# Side-chain recognition in a minibinder for a DUF5659 protein

A phenylalanine on a helix is the landmark of this site on the target, a DUF5659 domain-containing protein from Actinomycetes. Every structure and binding effect described here is computed rather than measured.

Target sequence: MRIDEVAEFLLRQGVRPSIFAINTVAVSDAIVLYQEGPNRFAVFYTERGMRVDERIYDSEEEACQGLITQALEAERFARDHEAKTRGRGER

Starting binder, 94 residues: NPPRKRVRLRFEFDGELERTLELELPYANFRVLHYIAQDEVDDLAEPDGVRFRLVSWDPLPDAPDKEPGERVYQFTFRSESGEEARVIVRVQPL

Predicted starting complex, target first:
């Protein structure tokens, strides 16, 4: 998977656009994949301008897979809890 | 691919410790933590039939008594009648 393909892939998998970002830190509360150099890719969560749980990759493919894994899990977690909350809210 | 994290979460409602949980999470960040905080608020409010919704959140990097590696968040919930509940969540990696 290439970095210029990964966003479309995630959107096709049903991941909300707000969950992730590519090559930008001008976002609130997202999982970011940022290419810092030819062989340096950072995957991290951004919170109010801070990088949380940062991991550095020297492979584009591995960095994209890291983002995919994190974003899919975040979406699944969100859907599971929204379904649980909807059940309560309908009471 | 990062492994799932085992974490301890401590919930303080209006300044009092109410709950401690140990969980395995994909990530211990806002996207995951606010759902867990919502569940705890719902559990606490269930006897009164009050429903709360998240209205704001802030990380607290300078929270008092913060342990090494601990991250602290404040979530603010509001009921339909305008009551506020402030929840402090302290996240400790295990």
């Amino acid at each position: 998977m290439r970095i210029d393909e990964v966003a479309e892939f995630l959107l096709r998998q049903g991941v909300r656009p707000s969950i992730f970002a590519i090559n930008t830190v001008a976002v609130s509360d997202a999982i970011v994949l940022y290419q810092e150099g030819p062989n340096r890719f950072a995957v991290f969560y951004t919170e109010r301008g801070m990088r949380v749980d940062e991991r550095i990759y020297d492979s584009e493919e591995e960095a994209c897979q890291g983002l995919i894994t994190q974003a899919l899990e975040a979406e699944r977690f969100a859907r599971d809890h929204e379904a649980k909350t909807r059940g309560r809210g309908e009471r | 691919n990062p492994p799932r994290k085992r974490v301890r979460l401590r919930f303080e409602f209006d300044g009092e410790l109410e709950r401690t949980l140990e969980l395995e999470l994909p990530y211990a960040n806002f996207r995951v933590l606010h759902y867990i905080a919502q569940d705890e608020v719902d559990d606490l409010a269930e006897p009164d039939g009050v429903r709360f919704r998240l209205v704001s959140w802030d990380p607290l990097p300078d929270a008092p008594d913060k342990e090494p590696g601990e991250r602290v968040y404040q979530f603010t919930f509001r009921s339909e009648s305008g009551e506020e509940a402030r929840v402090i969540v302290r996240v400790q990696p295990l």

That residue, target Phe77, initially meets binder Leu25, Pro26, Val32, Tyr35 and Ile36. The target also presents acidic Asp29, Glu47 and Asp53 around Arg48, and a basic stretch of Lys84, Arg88 and Arg91. All substitutions are in the binder. Each mutant is made from, and compared with, the template, meaning the best design so far.

1. The first mutant changes phenylalanine 30 to methionine and proline 59 to isoleucine. Phe30 rests on target Asp29 and hydrogen-bonds through its backbone to Glu47, while Pro59 touches target Arg48. Applied to the template, the pair is predicted to be roughly binding-neutral, and it is not kept. Met30 retains the backbone bond but leaves Asp29, and Ile59 reaches both Glu47 and Arg48, so loss and gain may cancel.

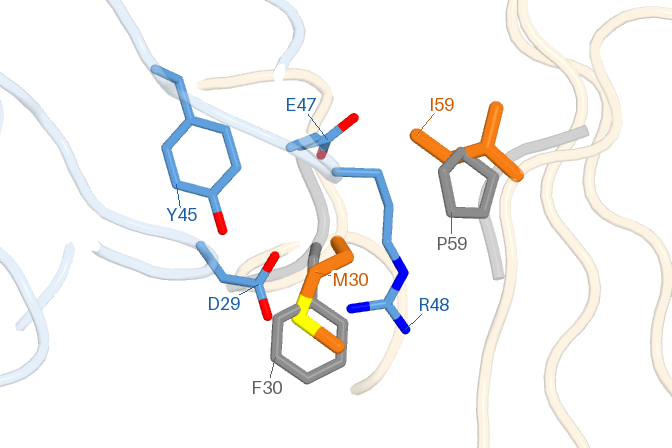
Phenylalanine 30 to methionine and proline 59 to isoleucine, with old side chains gray, new ones orange, and target Asp29, Tyr45, Glu47 and Arg48 blue. Throughout, dashed lines are the polar contacts of just the one model drawn; the text counts only contacts that most of the models share.

2. Asparagine 1 to tyrosine, tryptophan 57 to glutamate and tyrosine 73 to serine come together. Asn1 hydrogen-bonds to target Thr69, Trp57 lies against target Asp29 and Arg48, and Tyr73 hydrogen-bonds to target Glu47. Predicted binding strength is lower than for the template. The mutant cannot be placed reliably, but a carboxylate near Asp29 and the shortened side chain at 73 are both plausible costs.

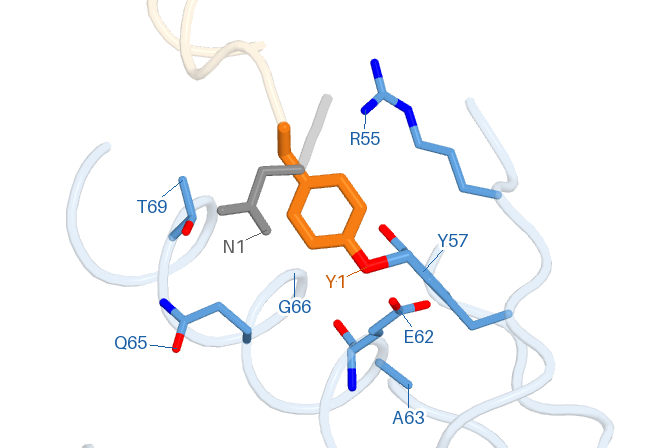
Asparagine 1 to tyrosine, with target Gln65, Gly66 and Thr69.

3. This mutant carries tyrosine 27 to phenylalanine, phenylalanine 30 to tyrosine and proline 59 to aspartate. The original side chains touch target Gln70, Asp29 and Arg48, respectively. Given these substitutions, the binder is expected to bind worse. Its position on the target is uncertain, so contacts cannot show which change is responsible.

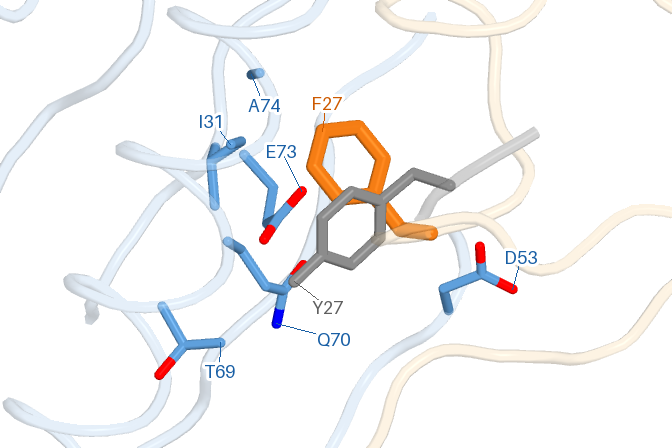
Tyrosine 27 to phenylalanine, with target Thr69, Gln70 and Glu73.

4. Tryptophan 57 to arginine alters the third strand, where the indole leans on target Asp29 and Arg48 and the backbone hydrogen-bonds to Arg48. With this substitution, the binder is predicted to hold the target more firmly, and the mutant becomes the template. Arg57 preserves the backbone bond and forms a salt bridge with Asp29. Charge pairing probably suits that carboxylate better than an aromatic face does, and the gain comes although binder Arg4 loses its bridge to target Glu73.

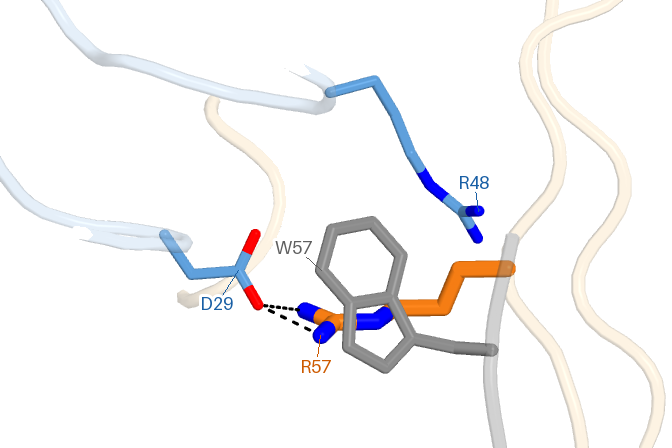
Tryptophan 57 to arginine, with target Asp29 and Arg48.

5. Tyrosine 35 to alanine and aspartate 39 to threonine, both in the helix, accompany tyrosine 73 to threonine. Tyr35 covers target Phe77, Ala78 and His81, while Asp39 and Tyr73 hydrogen-bond to target His81 and Glu47, respectively. Incorporating all three is predicted to reduce affinity sharply. No dependable complex emerges. The replacements probably give up both aromatic packing and polar contacts, though their separate costs are unknown.

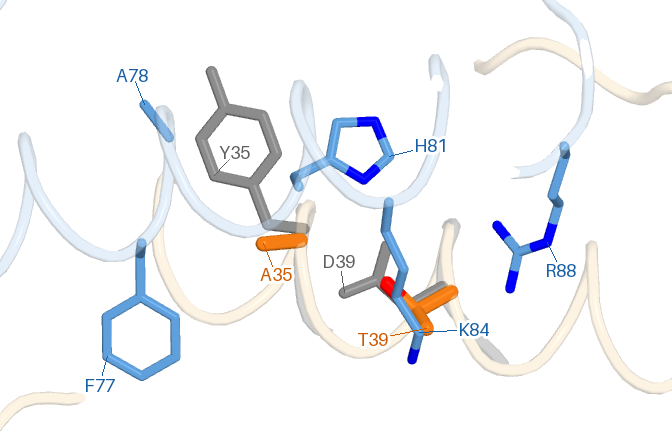
Aspartate 39 to threonine and tyrosine 35 to alanine, laid onto the template's pose, with target Phe77, Ala78 and His81.

6. Three loop positions change: proline 2 to valine, tyrosine 27 to serine and arginine 51 to alanine. Tyr27 sits against target Thr69, Gln70 and Glu73, whereas Pro2 only grazes target Arg55, and Arg51 target Gly89 and Glu90. Applied to the template, the set disfavors predicted binding. Val2 meets target Gly66 and Thr69, Ala51 has no lasting partner, and Ser27 keeps Gln70 while hydrogen-bonding to target Asp53. That bond may not repay the loss of the ring's broad surface.

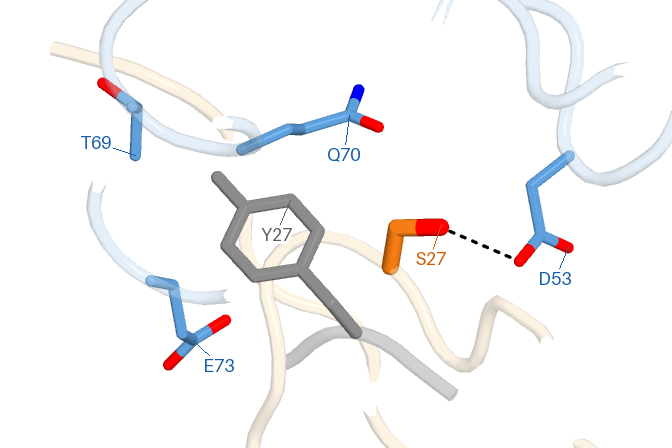
Tyrosine 27 to serine, with target Asp53, Thr69, Gln70 and Glu73.

7. Phenylalanine 30 to glutamate joins aspartate 39 to proline and arginine 51 to glycine. In this template Phe30 contacts target Tyr45 and Glu47, Asp39 bonds to target His81, and Arg51 brushes target Gly89 and Glu90. Computed binding strength is far lower than for the template, with no reliable binding geometry. Glutamate may be repelled by the target's nearby acids, and proline, lacking an amide hydrogen, may disrupt the binder's helix.

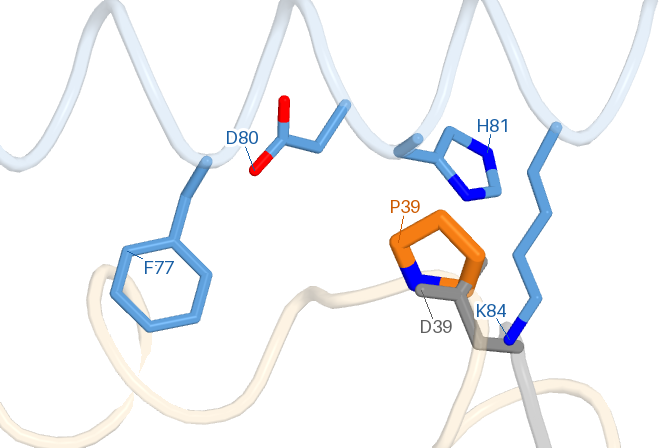
Aspartate 39 to proline, laid onto the template's pose, with target Phe77, Asp80, His81 and Lys84.

8. Isoleucine 36 to lysine changes a helix residue that lies against target Phe77. If the binder is given this substitution, it is expected to bind worse. Lys36 still touches the ring, but binder Tyr27 loses target Thr69 and Glu73 while gaining Ala74, and binder Arg31 loses its packing against target Tyr45. A flexible, charged chain is probably a poorer neighbor for Phe77 than a branched hydrocarbon.

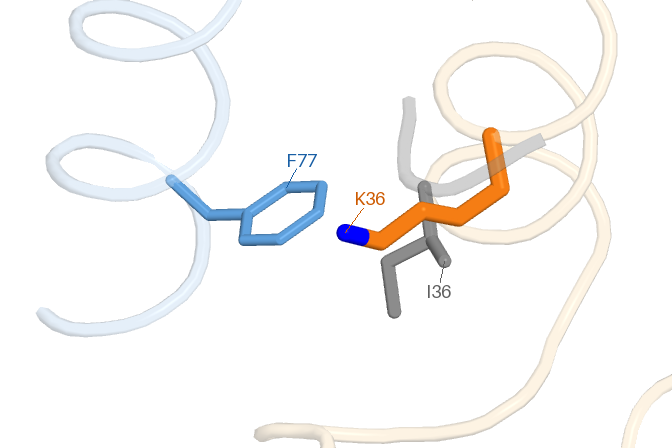
Isoleucine 36 to lysine, with target Phe77.

9. This mutant combines arginine 31 to histidine, tyrosine 35 to phenylalanine and arginine 71 to isoleucine. Arg31 hydrogen-bonds to the target backbone at Ser18 and Asp29 and lies along Ile19 and Tyr45. Tyr35 covers the target's Phe77 patch, and Arg71 touches target Val52 and pairs with Asp53. With these changes, the binder is predicted to hold the target far less firmly, and its placement is unresolved. Histidine's shorter reach and the removal of the charge at 71 are possible causes, though neither is isolated.

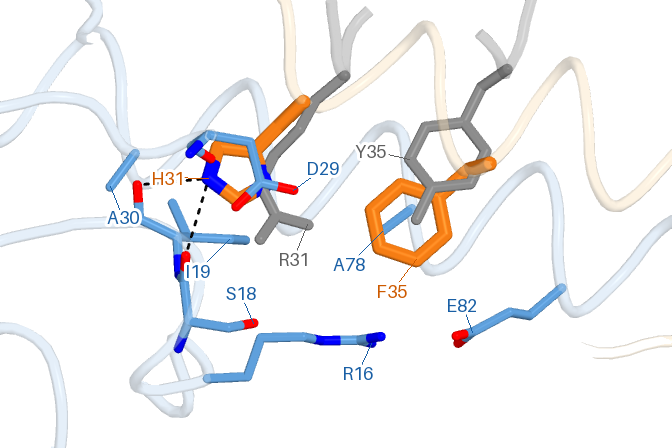
Arginine 31 to histidine and tyrosine 35 to phenylalanine, with target Ser18, Ile19, Asp29 and Ala78.

10. Tyrosine 27 to methionine is paired with glutamine 74 to glutamate. Tyr27 contacts target Thr69, Gln70 and Glu73, while Gln74, on the fourth strand, has no stable target partner. Incorporating the pair is expected to reduce affinity. Met27 keeps Gln70 but turns toward target Ile31 and Tyr45, and Glu74 remains unengaged. Either the shifted packing or the added negative charge could be responsible.

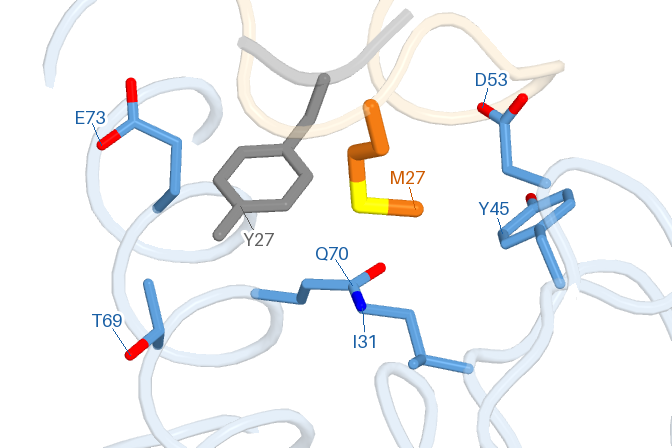
Tyrosine 27 to methionine, with target Ile31, Tyr45 and Gln70.

11. Arginine 51 to tyrosine comes with arginine 57 to glutamine. Arg51 only skims target Gly89 and Glu90, whereas Arg57 forms the salt bridge with target Asp29. Applied to the template, the pair strongly disfavors modelled binding and leaves no trustworthy complex. Neutral glutamine cannot form that bridge, which fits the fourth mutant, although tyrosine at 51 may also contribute.

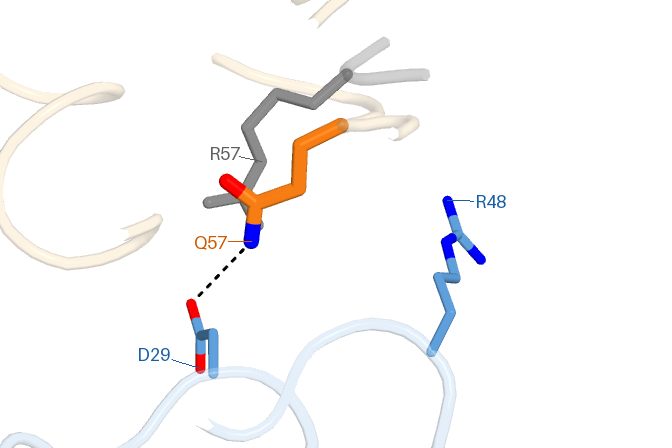
Arginine 57 to glutamine, with target Asp29 and Arg48.

12. Tyrosine 27 to threonine, phenylalanine 30 to tyrosine and arginine 31 to glutamine cluster around the start of the helix. Tyr27 lies across target Gln70 and its neighbors, Phe30 meets target Tyr45 and Glu47, and Arg31 bonds to the backbone of target Ser18 and Asp29. Predicted binding strength falls below the template's. Thr27 gains a hydrogen bond to Gln70 and Tyr30 to Asp29, but Gln31, though still against target Ile19 and Tyr45, loses arginine's bonds to Ser18 and Asp29. That loss, with the reduced packing at 27, may outweigh the gains.

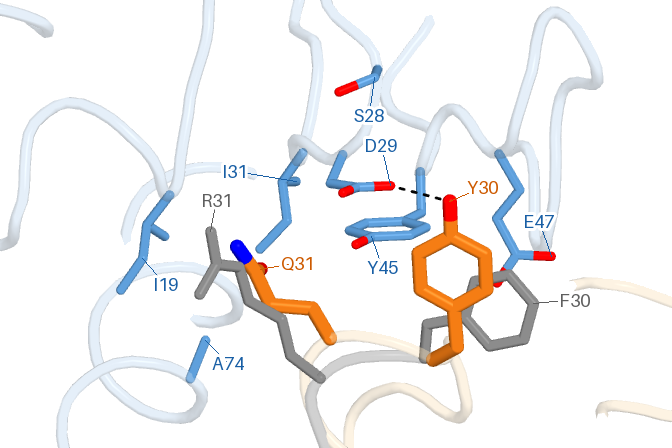
Arginine 31 to glutamine and phenylalanine 30 to tyrosine, with target Ile19, Asp29, Tyr45 and Glu47.

13. Asparagine 29 to phenylalanine changes the loop residue just before the binder's helix, which touches target Tyr45. Given this substitution alone, the binder is expected to bind far worse. There is no reliable structure to explain why. The ring may be too bulky for the space, or asparagine may be needed to cap the helix, as it often does in proteins.

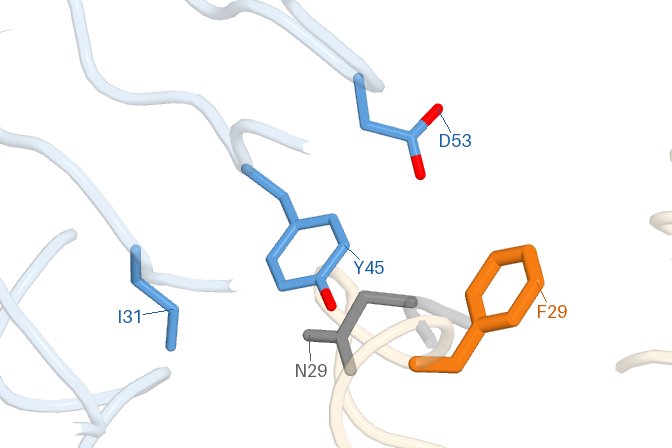
Asparagine 29 to phenylalanine, with target Ile31, Tyr45 and Asp53.

14. Proline 59 to valine alters a third-strand residue resting on target Arg48. With valine, the binder is predicted to hold the target more firmly, and this mutant becomes the template. The contacts do not readily explain it: Val59 only grazes target Glu47 and Arg48, and although binder Phe30 now reaches Arg48, binder Asp58 loses its salt bridge there. Valine may simply suit a strand better, though the similar isoleucine brings no net gain alongside Met30.

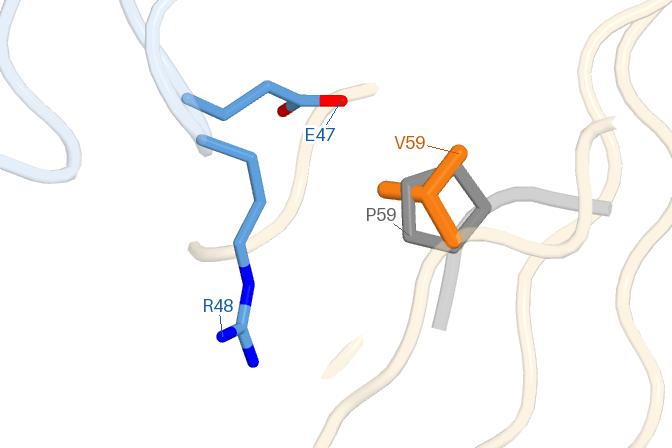
Proline 59 to valine, with target Glu47 and Arg48.

15. Phenylalanine 30 to arginine is paired with glutamate 83 to aspartate. Phe30 contacts target Glu47 and Arg48, while Glu83, on the fifth strand, makes no lasting target contact. Incorporating both is predicted to boost affinity, and both enter the template. Arg30 keeps the backbone bond to Glu47 and forms a salt bridge with target Asp29, despite the like charge of Arg48 nearby. Since Asp83 stays unengaged, the bridge is the likelier cause, although it is not tested alone.

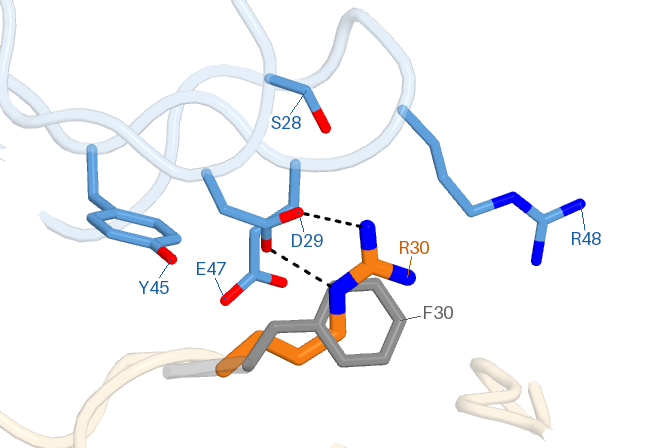
Phenylalanine 30 to arginine, with target Asp29, Glu47 and Arg48.

16. Lysine 5 to tyrosine and leucine 9 to tyrosine, on the first strand, accompany tyrosine 27 to methionine. Lys5 pairs with target Asp53, Leu9 has no regular target partner, and Tyr27 contacts target Thr69, Gln70 and Glu73. Applied to the template, the set favors predicted binding and is kept. Tyr5 lies against Asp53 and hydrogen-bonds to it, Tyr9 stays unengaged, and Met27 covers target Gln70, Glu73 and Ala74. Binder Pro26 settles onto target Glu73 and Phe77 as binder Ile36 leaves that ring. Methionine sits differently than in the tenth mutant, suggesting that its value depends on the surrounding substitutions.

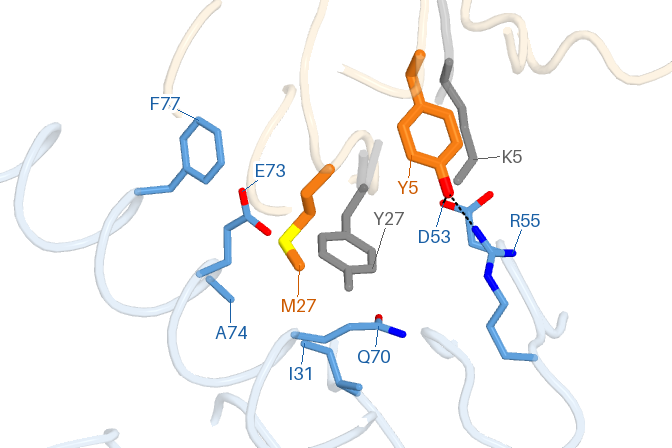
Tyrosine 27 to methionine and lysine 5 to tyrosine, with target Asp53, Gln70, Glu73 and Ala74.

The sixteenth mutant is the best design overall, with a confidently modelled interface and far better predicted binding than the start. It carries the new residues Tyr5, Tyr9, Met27, Arg30, Arg57, Val59 and Asp83.

Final sequence: NPPRYRVRYRFEFDGELERTLELELPMANRRVLHYIAQDEVDDLAEPDGVRFRLVSRDVLPDAPDKEPGERVYQFTFRSESGDEARVIVRVQPL

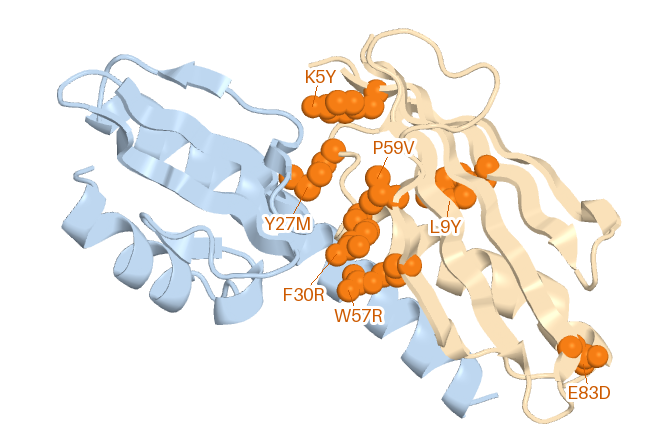
The whole final complex, with the target pale blue, the binder pale orange, and side chains that differ from the start as orange spheres.

The predictions favor a binder that surrounds target Asp29 with arginines: binder Arg30 and Arg57 pair with its carboxylate, and Arg31 bonds to its backbone. Around target Phe77 they favor nonpolar and aromatic surface, supplied by binder Pro26, Val32 and Tyr35, with a large uncharged residue at 27 along the same target helix. They also favor asparagine at binder position 29, isoleucine over lysine at 36, and valine at 59.

The favored interface retains further polar contacts whose individual worth is untested. Binder Tyr73 meets target Glu47, binder Tyr5 and Arg71 meet target Asp53, and binder Asp39, Asp42, Asp43 and Glu46 face target His81, Lys84, Arg88 and Arg91.

The clearest predicted liabilities in the binder are phenylalanine at 29 and lysine at 36. On the weaker evidence of combined substitutions, the predictions also argue against acids at 30, 57 or 59, shorter replacements for Arg31 or Arg57, small residues at 27, 35 or 73, and proline within the helix.